# Swapping side chains in a minibinder against a phage-related protein

Target, a phage-related protein: MAQTRQILEANDNVTDTLREAMSHVPPHLAAGVAQKFTALFEMYEEGHDWKVPAQCNVEGDLEARRKFYALKVKQVRCYGWYYRGNFVISHYIYKKQQKLSKADTRAVQENYRAWLQTIGEENE

Starting binder: MRRRRRRRRNRRRRRTRRRSTIRLLLAVYALSSAIAEALRNGDPELAIRVFRVLIRAAQKNPEARAELLLLFLRIIEAAA

In silico complex, binder last:
Amino acid sequence: MAQTRQILEANDNVTDTLREAMSHVPPHLAAGVAQKFTALFEMYEEGHDWKVPAQCNVEGDLEARRKFYALKVKQVRCYGWYYRGNFVISHYIYKKQQKLSKADTRAVQENYRAWLQTIGEENE
Amino acid sequence: MRRRRRRRRNRRRRRTRRRSTIRLLLAVYALSSAIAEALRNGDPELAIRVFRVLIRAAQKNPEARAELLLLFLRIIEAAA
Repeated sequence: MAQTRQILEANDNVTDTLREAMSHVPPHLAAGVAQKFTALFEMYEEGHDWKVPAQCNVEGDLEARRKFYALKVKQVRCYGWYYRGNFVISHYIYKKQQKLSKADTRAVQENYRAWLQTIGEENE
Repeated sequence: MRRRRRRRRNRRRRRTRRRSTIRLLLAVYALSSAIAEALRNGDPELAIRVFRVLIRAAQKNPEARAELLLLFLRIIEAAA
């Protein structure tokens, strides 16, 4: 039987970034945003792909031939990448403007590189 | 065969605790609306019952305890 799809965290700081992103969400909307992210993760784990571009979109490059993606709920973005059928969360942001900044792209790339070191150590 | 000199590393404790806590934190945010609405509707018994669910979750996941307490304070603030 093939491994089931999982939602993984690239690092120990993901929950801190979720908390920071959610601090910008109006309090009366916070539960709905959280419920929608939970539903997105559950549907992926059940074998359903996210809808492009409404739920998920390609946001940039990790390196040549490797993309990173954003899950989108209101102005909250969950950045991450696919790995062996799993989705690995890089971090959350609250998107104040439509454009992805170079700083945001670099942050994802830094988290990706650090995560690669982590899985390299586990494989040895 | 390599020697067993590096068996007790600090990393081991952190790695075994690196389970996804994101789902718990999302669940706490999701419950926050129910608590706030119960308080606004004058049903403090329901708010207390939902809060007890959060407390039990924090006991099972000590790494999330501070996060749960901070979110509870935000729930109270939102209900005021």

All structures and binding effects described here were computed, and none was measured.

## Alanine 30 to isoleucine

The first mutant changed alanine 30 to isoleucine in the binder's first helix, where the alanine only grazed the target's Ala31, Ala34 and Gln35. The predicted effect was positive, and this mutant became the running best. Ile30 packed against Ala34 and Gln35, probably filling space that a methyl group could not reach.

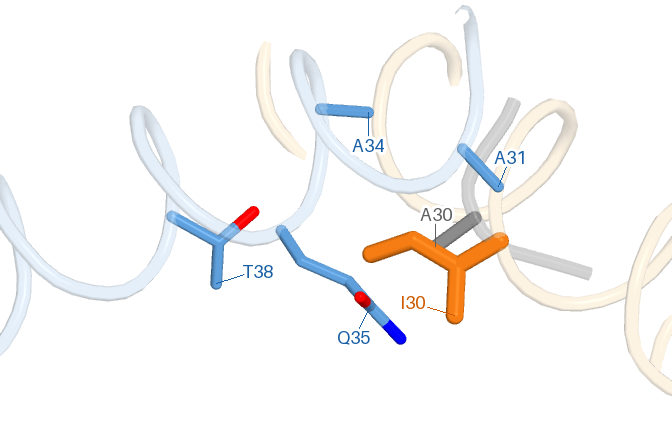
Alanine 30 to isoleucine near the target's Ala31, Ala34 and Gln35, with the old side chain gray, the new one orange and target residues blue. In every panel, a dashed line is a polar contact in that particular model; the text follows the consensus of the predictions, so the two can differ.

## Methionine 1 to alanine and isoleucine 22 to leucine

At the binder's tip, Met1 had no lasting target contact. Ile22, in the first helix, lay against the target's Glu9, Val14, Thr15, Leu18 and Tyr92, with a backbone hydrogen bond to Glu9. With both swapped, binding was more likely by the model, and the pair was carried forward.

The binder shifted, and Leu22 kept most of the packing while its backbone hydrogen bond involved Thr15 instead. Ala1 stayed clear of the target. Leucine's shape may have fitted better, but neither swap was tested alone.

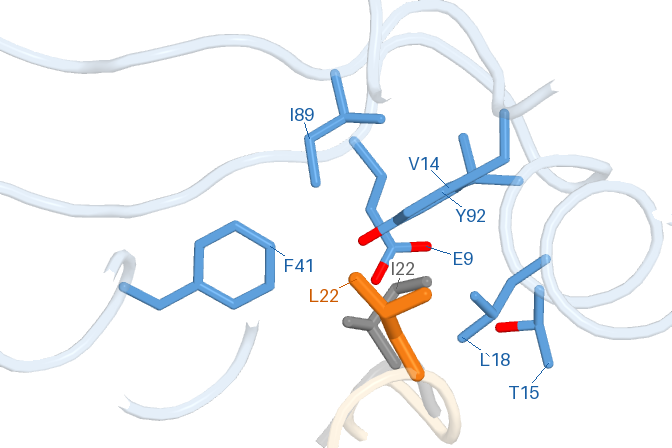
Isoleucine 22 to leucine among the target's Glu9, Val14, Thr15, Leu18 and Tyr92.

## Leucine 22 to asparagine and alanine 78 to phenylalanine

Leu22 occupied that partly nonpolar patch, while Ala78, in the binder's third helix, just brushed the target's Pro27. Together the swaps had a negative predicted effect and were dropped.

Asn22 hydrogen-bonded to the target's Glu9 and Tyr92 but left Val14 and Leu18, and Phe78 packed on Pro27. The binder moved, and its Tyr29 lost the target's Ala34. The new hydrogen bonds may not have repaid the lost packing, though either swap could have been responsible.

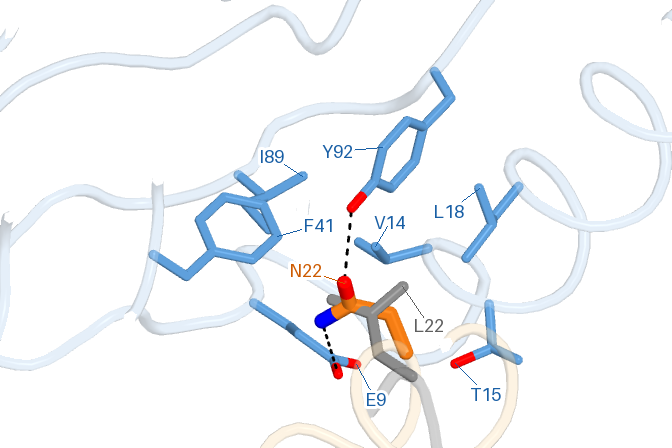
Leucine 22 to asparagine near the target's Glu9, Val14, Leu18 and Tyr92.

## Leucine 22 to isoleucine and leucine 26 to phenylalanine

This mutant restored isoleucine at position 22, beside the target's Val14 and Leu18, and enlarged Leu26, which sat a turn away against the target's Leu18, Ala34, Phe37 and Phe41. It was less likely to bind, by the model, and was set aside.

In the shifted complex, Ile22 lacked leucine's contact with Tyr92 and backbone bond to Thr15, while Phe26 kept the old partners. The ring may have crowded its site, but the two effects could not be separated.

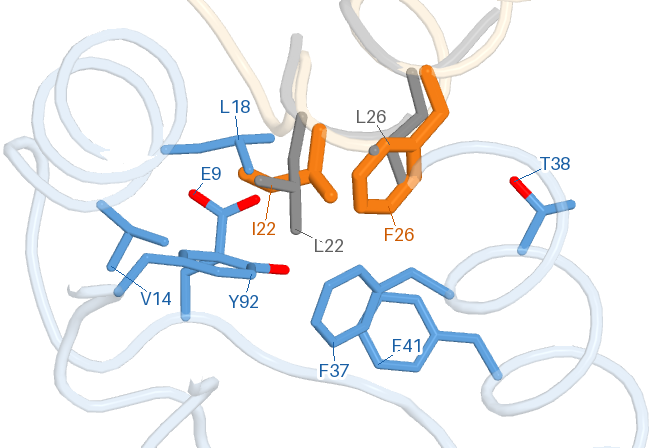
Leucine 22 to isoleucine and leucine 26 to phenylalanine, with the target's Val14, Leu18, Phe37 and Phe41.

## Alanine 79 to leucine

Near the end of the binder's third helix, Ala79 made no lasting contact with the target. Swapping it for leucine had a positive predicted effect and gave a new running best. The binder repositioned, and Leu79 reached the target's Pro27, whose nonpolar ring plausibly gave this helix an anchor.

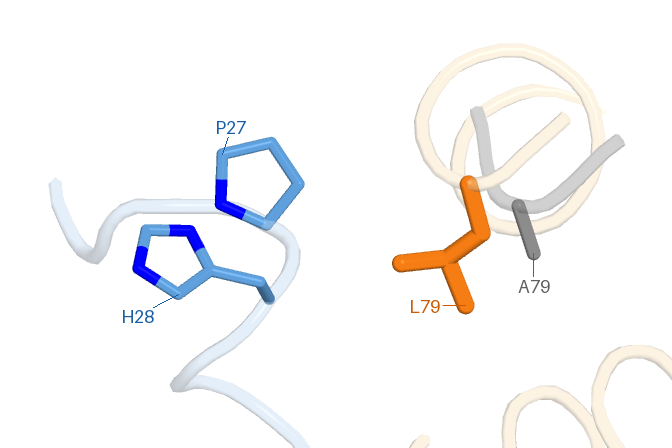
Alanine 79 to leucine beside the target's Pro27 and His28.

## Leucine 25 to glutamate

Leu25, in the binder's first helix, rested on the target's Thr15, Leu18 and Arg19. With glutamate there, the model made binding far less likely, and leucine stayed.

Glu25 kept those neighbors and added a salt bridge to Arg19. However, the binder shifted, its Arg74 approached that same positively charged target residue, and its Ala78 and Leu79 left Pro27. Placing a charge against Leu18 probably cost more than the bridge returned.

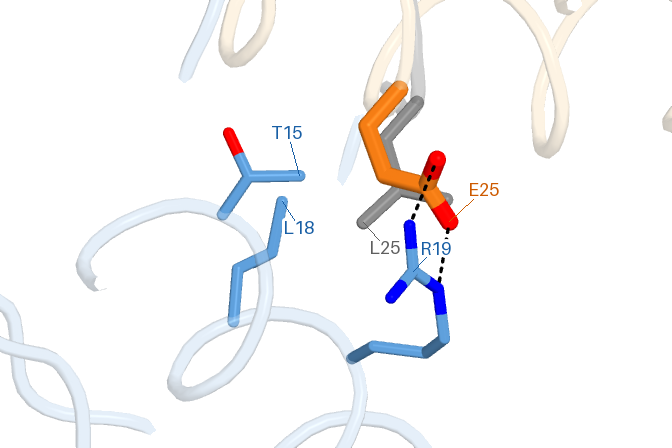
Leucine 25 to glutamate against the target's Thr15, Leu18 and Arg19.

## Arginine 15 to glutamine

Arg15, earlier in the binder's first helix, skimmed the target's Glu9 and Asp12. Glutamine left the prediction about level and was not adopted. It still brushed Glu9, and the lost charge had apparently contributed little.

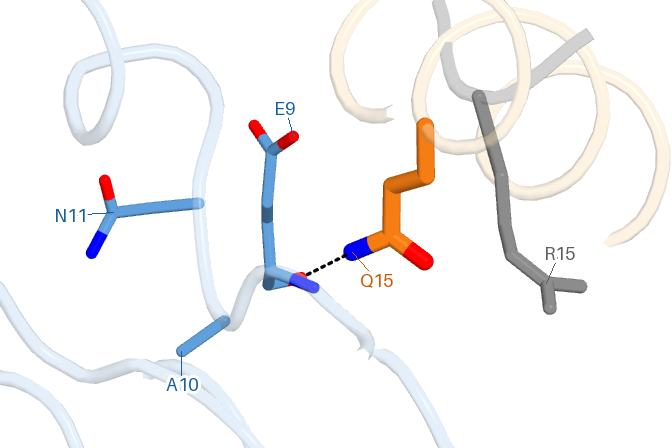
Arginine 15 to glutamine near the target's Glu9, Ala10 and Asn11, with the old binder overlaid on the new pose.

## Leucine 22 to histidine

In the running best, Leu22 now touched the target's Glu9, Val14 and Leu18. The histidine mutant was about as likely to bind, by the model, so leucine remained. His22 packed on Glu9, Phe41 and Tyr92 and hydrogen-bonded to Tyr92, seemingly trading one set of contacts for another of similar worth.

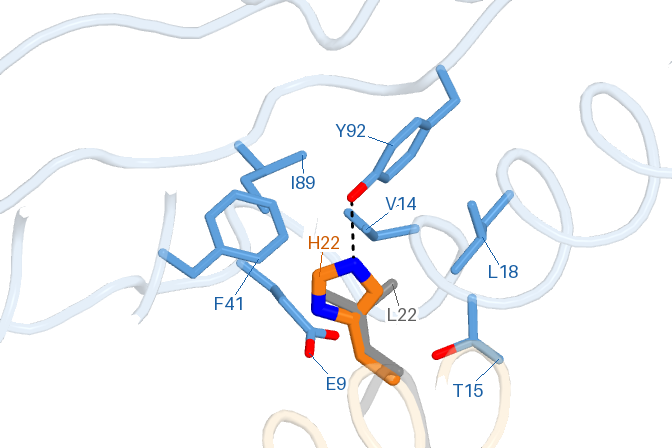
Leucine 22 to histidine among the target's Glu9, Val14, Leu18, Phe41 and Tyr92.

## Glutamate 67 to tryptophan

Glu67, in the binder's third helix, formed a salt bridge with the target's Arg19. The predicted effect of tryptophan was negative, and the swap was discarded. Trp67 packed on the target's Thr15, but the bridge vanished and the binder's Ala78 and Leu79 lost Pro27. The bulky ring may have pried the helix from that anchor.

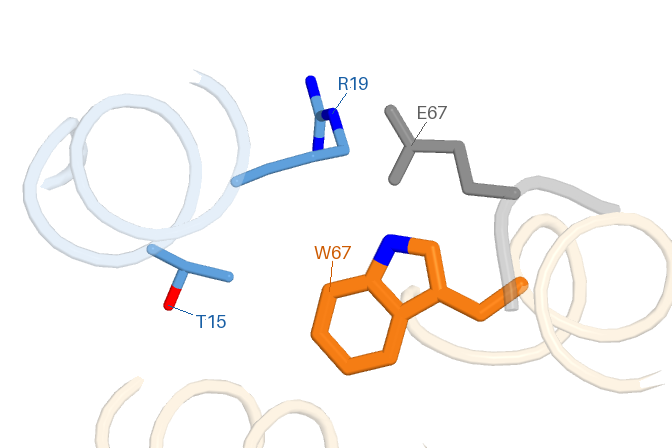
Glutamate 67 to tryptophan near the target's Thr15 and Arg19.

## Arginine 23 to glutamine

From the binder's first helix, Arg23 lay along the target's Phe41 and formed a salt bridge with Glu45. Glutamine made binding less likely, by the model, and arginine was retained.

Gln23 held no lasting contact, presumably lacking the reach and charge. The binder's own Arg19 picked up the target's Ile7, Glu9 and Glu45, apparently without making up the loss.

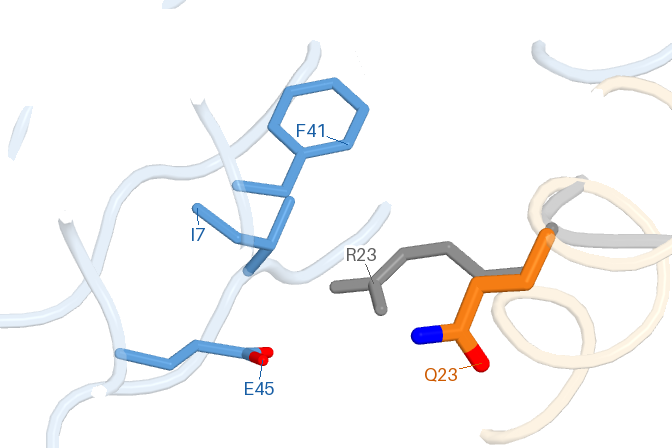
Arginine 23 to glutamine near the target's Ile7, Phe41 and Glu45.

## Arginine 15 to leucine

The binder's Arg15, at the fringe of the target's Glu9 and Asp12, was next swapped for leucine. The predicted effect was neutral, and the running best stood. Leu15 only grazed the target's Thr118, again suggesting a peripheral position.

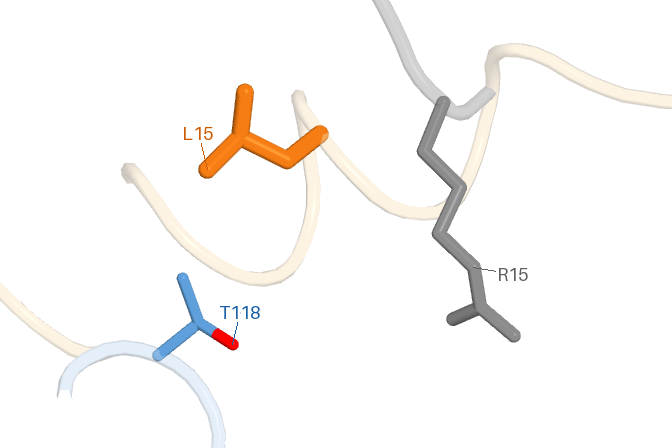
Arginine 15 to leucine near the target's Thr118, with the old binder overlaid on the new pose.

## Glutamate 67 to arginine

This swap reversed the charge of the binder's Glu67, the partner of the target's Arg19. The prediction hardly moved, and glutamate was kept. Arg67 made no lasting target contact, so the bridge appeared dispensable. Tryptophan's penalty had therefore more likely come from its bulk.

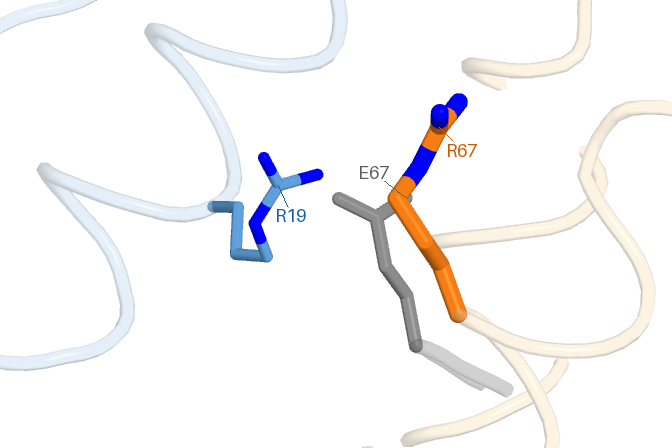
Glutamate 67 to arginine near the target's Arg19.

## Leucine 26 to asparagine

The binder's Leu26, nestled among the target's Leu18, Ala34, Phe37 and Phe41, became asparagine. The predicted effect was strongly negative, and the swap was rejected. The model could not place the binder reliably, leaving no new contacts to interpret. A shorter, polar side chain was probably ill suited to so greasy a pocket.

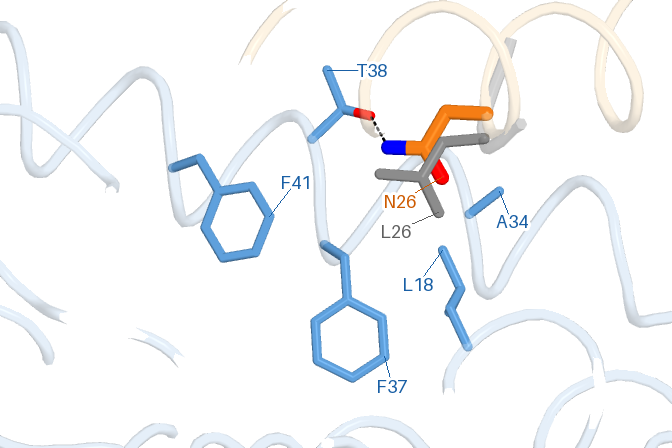
Leucine 26 to asparagine with the target's Leu18, Ala34, Phe37 and Phe41.

## Arginine 14 to glutamate

Arg14, in the binder's first helix, had no persistent target partner. With glutamate, binding was about as likely by the model, and the running best was unchanged. Glu14 also stayed clear of the target, which probably explained the indifference to charge, although the binder's Leu25 lost the target's Thr15.

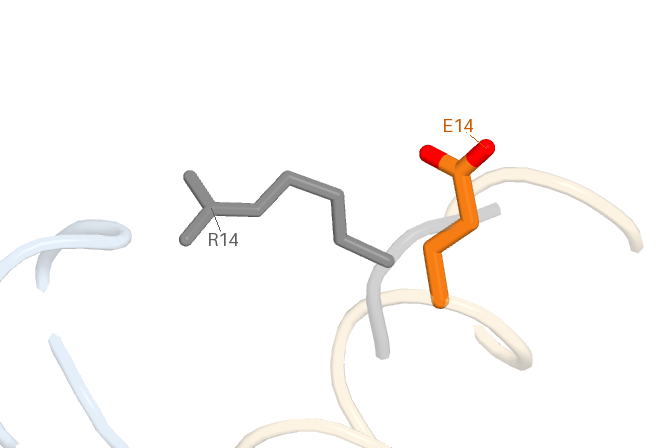
Arginine 14 to glutamate, with the old binder overlaid on the new pose and no target residue close enough to draw.

## Leucine 26 to isoleucine

Here an isomer replaced the binder's Leu26 in the pocket lined by the target's Leu18, Ala34, Phe37 and Phe41. The mutant was much less likely to bind, by the model, and went no further.

The binder shifted, and Ile26 touched only Ala34 and Thr38. Isoleucine is similarly hydrophobic but branches nearer the backbone, so the pocket seemed to select for shape as well.

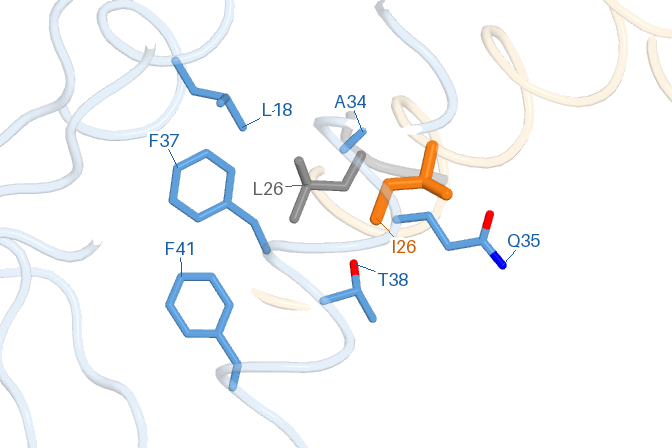
Leucine 26 to isoleucine with the target's Leu18, Ala34, Phe37, Thr38 and Phe41.

## Leucine 26 to isoleucine and alanine 78 to methionine

The same pocket swap was paired with methionine at the binder's Ala78, which rested on the target's Pro27. The predicted effect was sharply negative, and neither swap was kept. No trustworthy binding arrangement emerged. Ile26 alone had carried a large penalty, and Met78 evidently did not offset it.

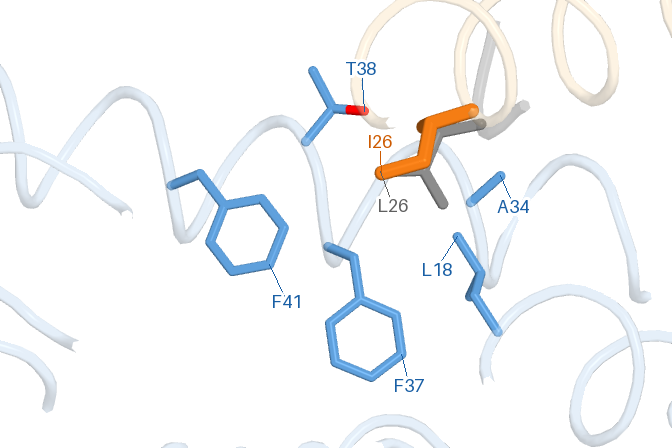
Leucine 26 to isoleucine in the double mutant, with the target's Leu18, Ala34, Phe37 and Phe41.

## Leucine 79 to histidine

The binder's Leu79 packed on the target's Pro27. Histidine lowered the modelled likelihood of binding, so leucine stayed. His79 merely brushed Pro27 and His28, suggesting that the more polar ring covered proline poorly. Elsewhere the binder's Arg14 gained a salt bridge to the target's Asp12, and its Glu67 packed on the target's Arg19, without rescuing the prediction.

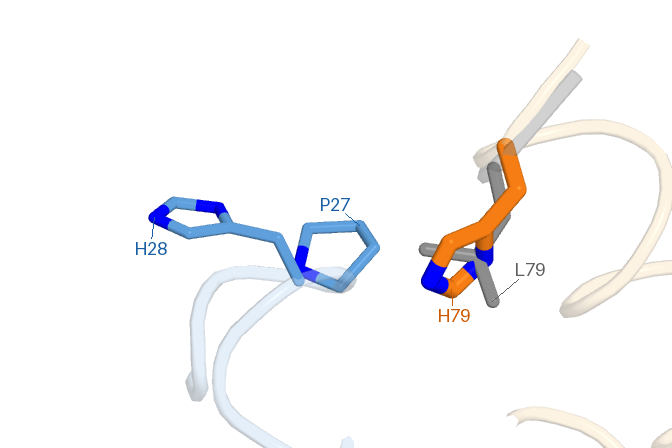
Leucine 79 to histidine beside the target's Pro27 and His28.

## Tyrosine 29 to alanine

Tyr29, in the binder's first helix, lay against the target's Met22 and Ala30. Trimming it to alanine made binding far less likely by the model, and tyrosine was retained. The binder's placement became uncertain, probably because a methyl group could not replace the ring's broad packing surface.

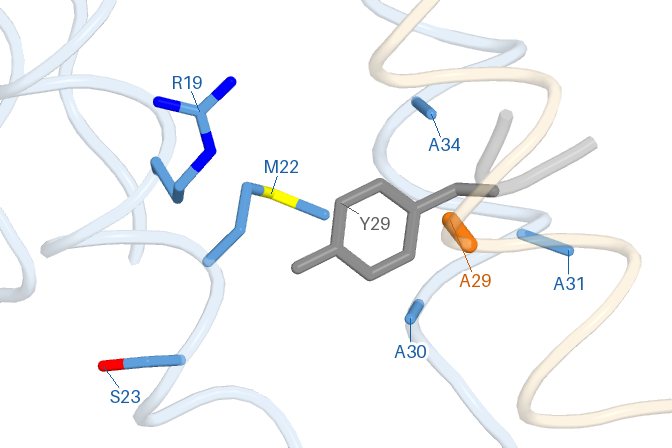
Tyrosine 29 to alanine near the target's Met22 and Ala30.

## Arginine 7 to tyrosine and leucine 25 to tryptophan

In the binder's first helix, Arg7 had no lasting target contact, while Leu25 touched the target's Thr15, Leu18 and Arg19. The combined predicted effect was negligible, and the pair was not adopted.

Tyr7 stayed off the target, and Trp25 kept Thr15 and Arg19 but lost Leu18. The binder's Ser20 gained a hydrogen bond to the target's Glu9, and its Leu22 reached Thr15, perhaps compensating. Position 25 seemed to tolerate bulk better than negative charge, though tryptophan was not tested alone.

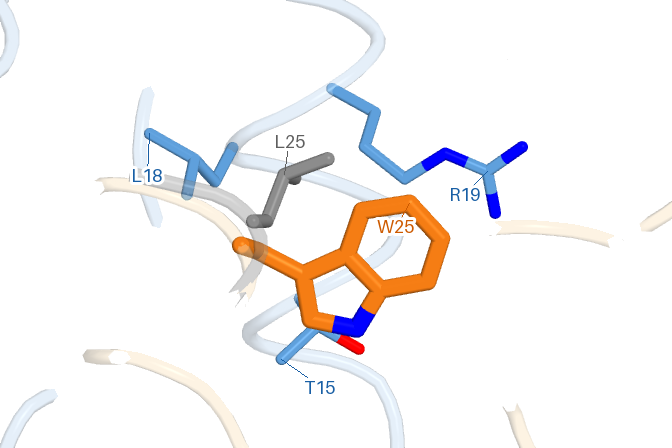
Leucine 25 to tryptophan against the target's Thr15, Leu18 and Arg19.

## The resulting design

The best design overall carried four swaps: methionine 1 to alanine, isoleucine 22 to leucine, alanine 30 to isoleucine and alanine 79 to leucine. By the model, it was far more likely to bind than the starting binder, and its interface was predicted with confidence.

Final binder: ARRRRRRRRNRRRRRTRRRSTLRLLLAVYILSSAIAEALRNGDPELAIRVFRVLIRAAQKNPEARAELLLLFLRIIEALA

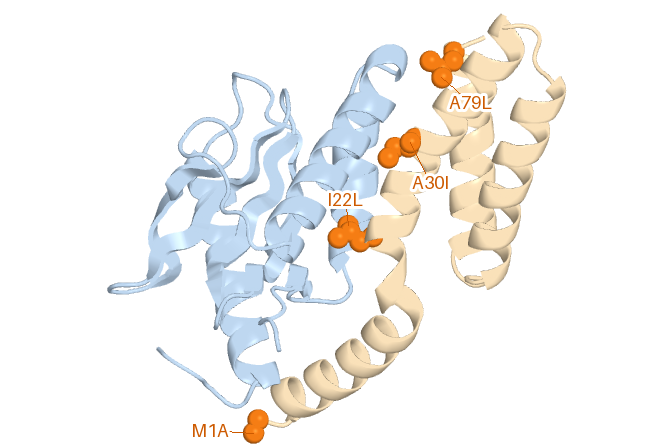
The final complex, with the target pale blue, the binder pale orange and side chains that differ from the start as orange spheres.

## What the predictions favored against this target

The predictions favored a largely hydrophobic face on the binder's first helix. Its core was Leu26, in the pocket formed by the target's Leu18, Ala34, Phe37 and Phe41, together with a large ring at position 29 against Met22 and an uncharged, hydrophobic residue at position 25 against Thr15, Leu18 and Arg19.

Around that core, they favored isoleucine over alanine at binder position 30, leucine or histidine at 22, and a long, positive side chain at 23 to span the target's Phe41 and Glu45. On the third helix, leucine at 79 was preferred against the target's Pro27. Charge mattered little at binder positions 14, 15 and 67.

The swaps to avoid were a polar or beta-branched residue at 26, a small one at 29, an acid at 25, and tryptophan at 67. Glutamine at 23 and histidine at 79 also lowered the prediction. New salt bridges and hydrogen bonds did not reliably make up for disturbed packing.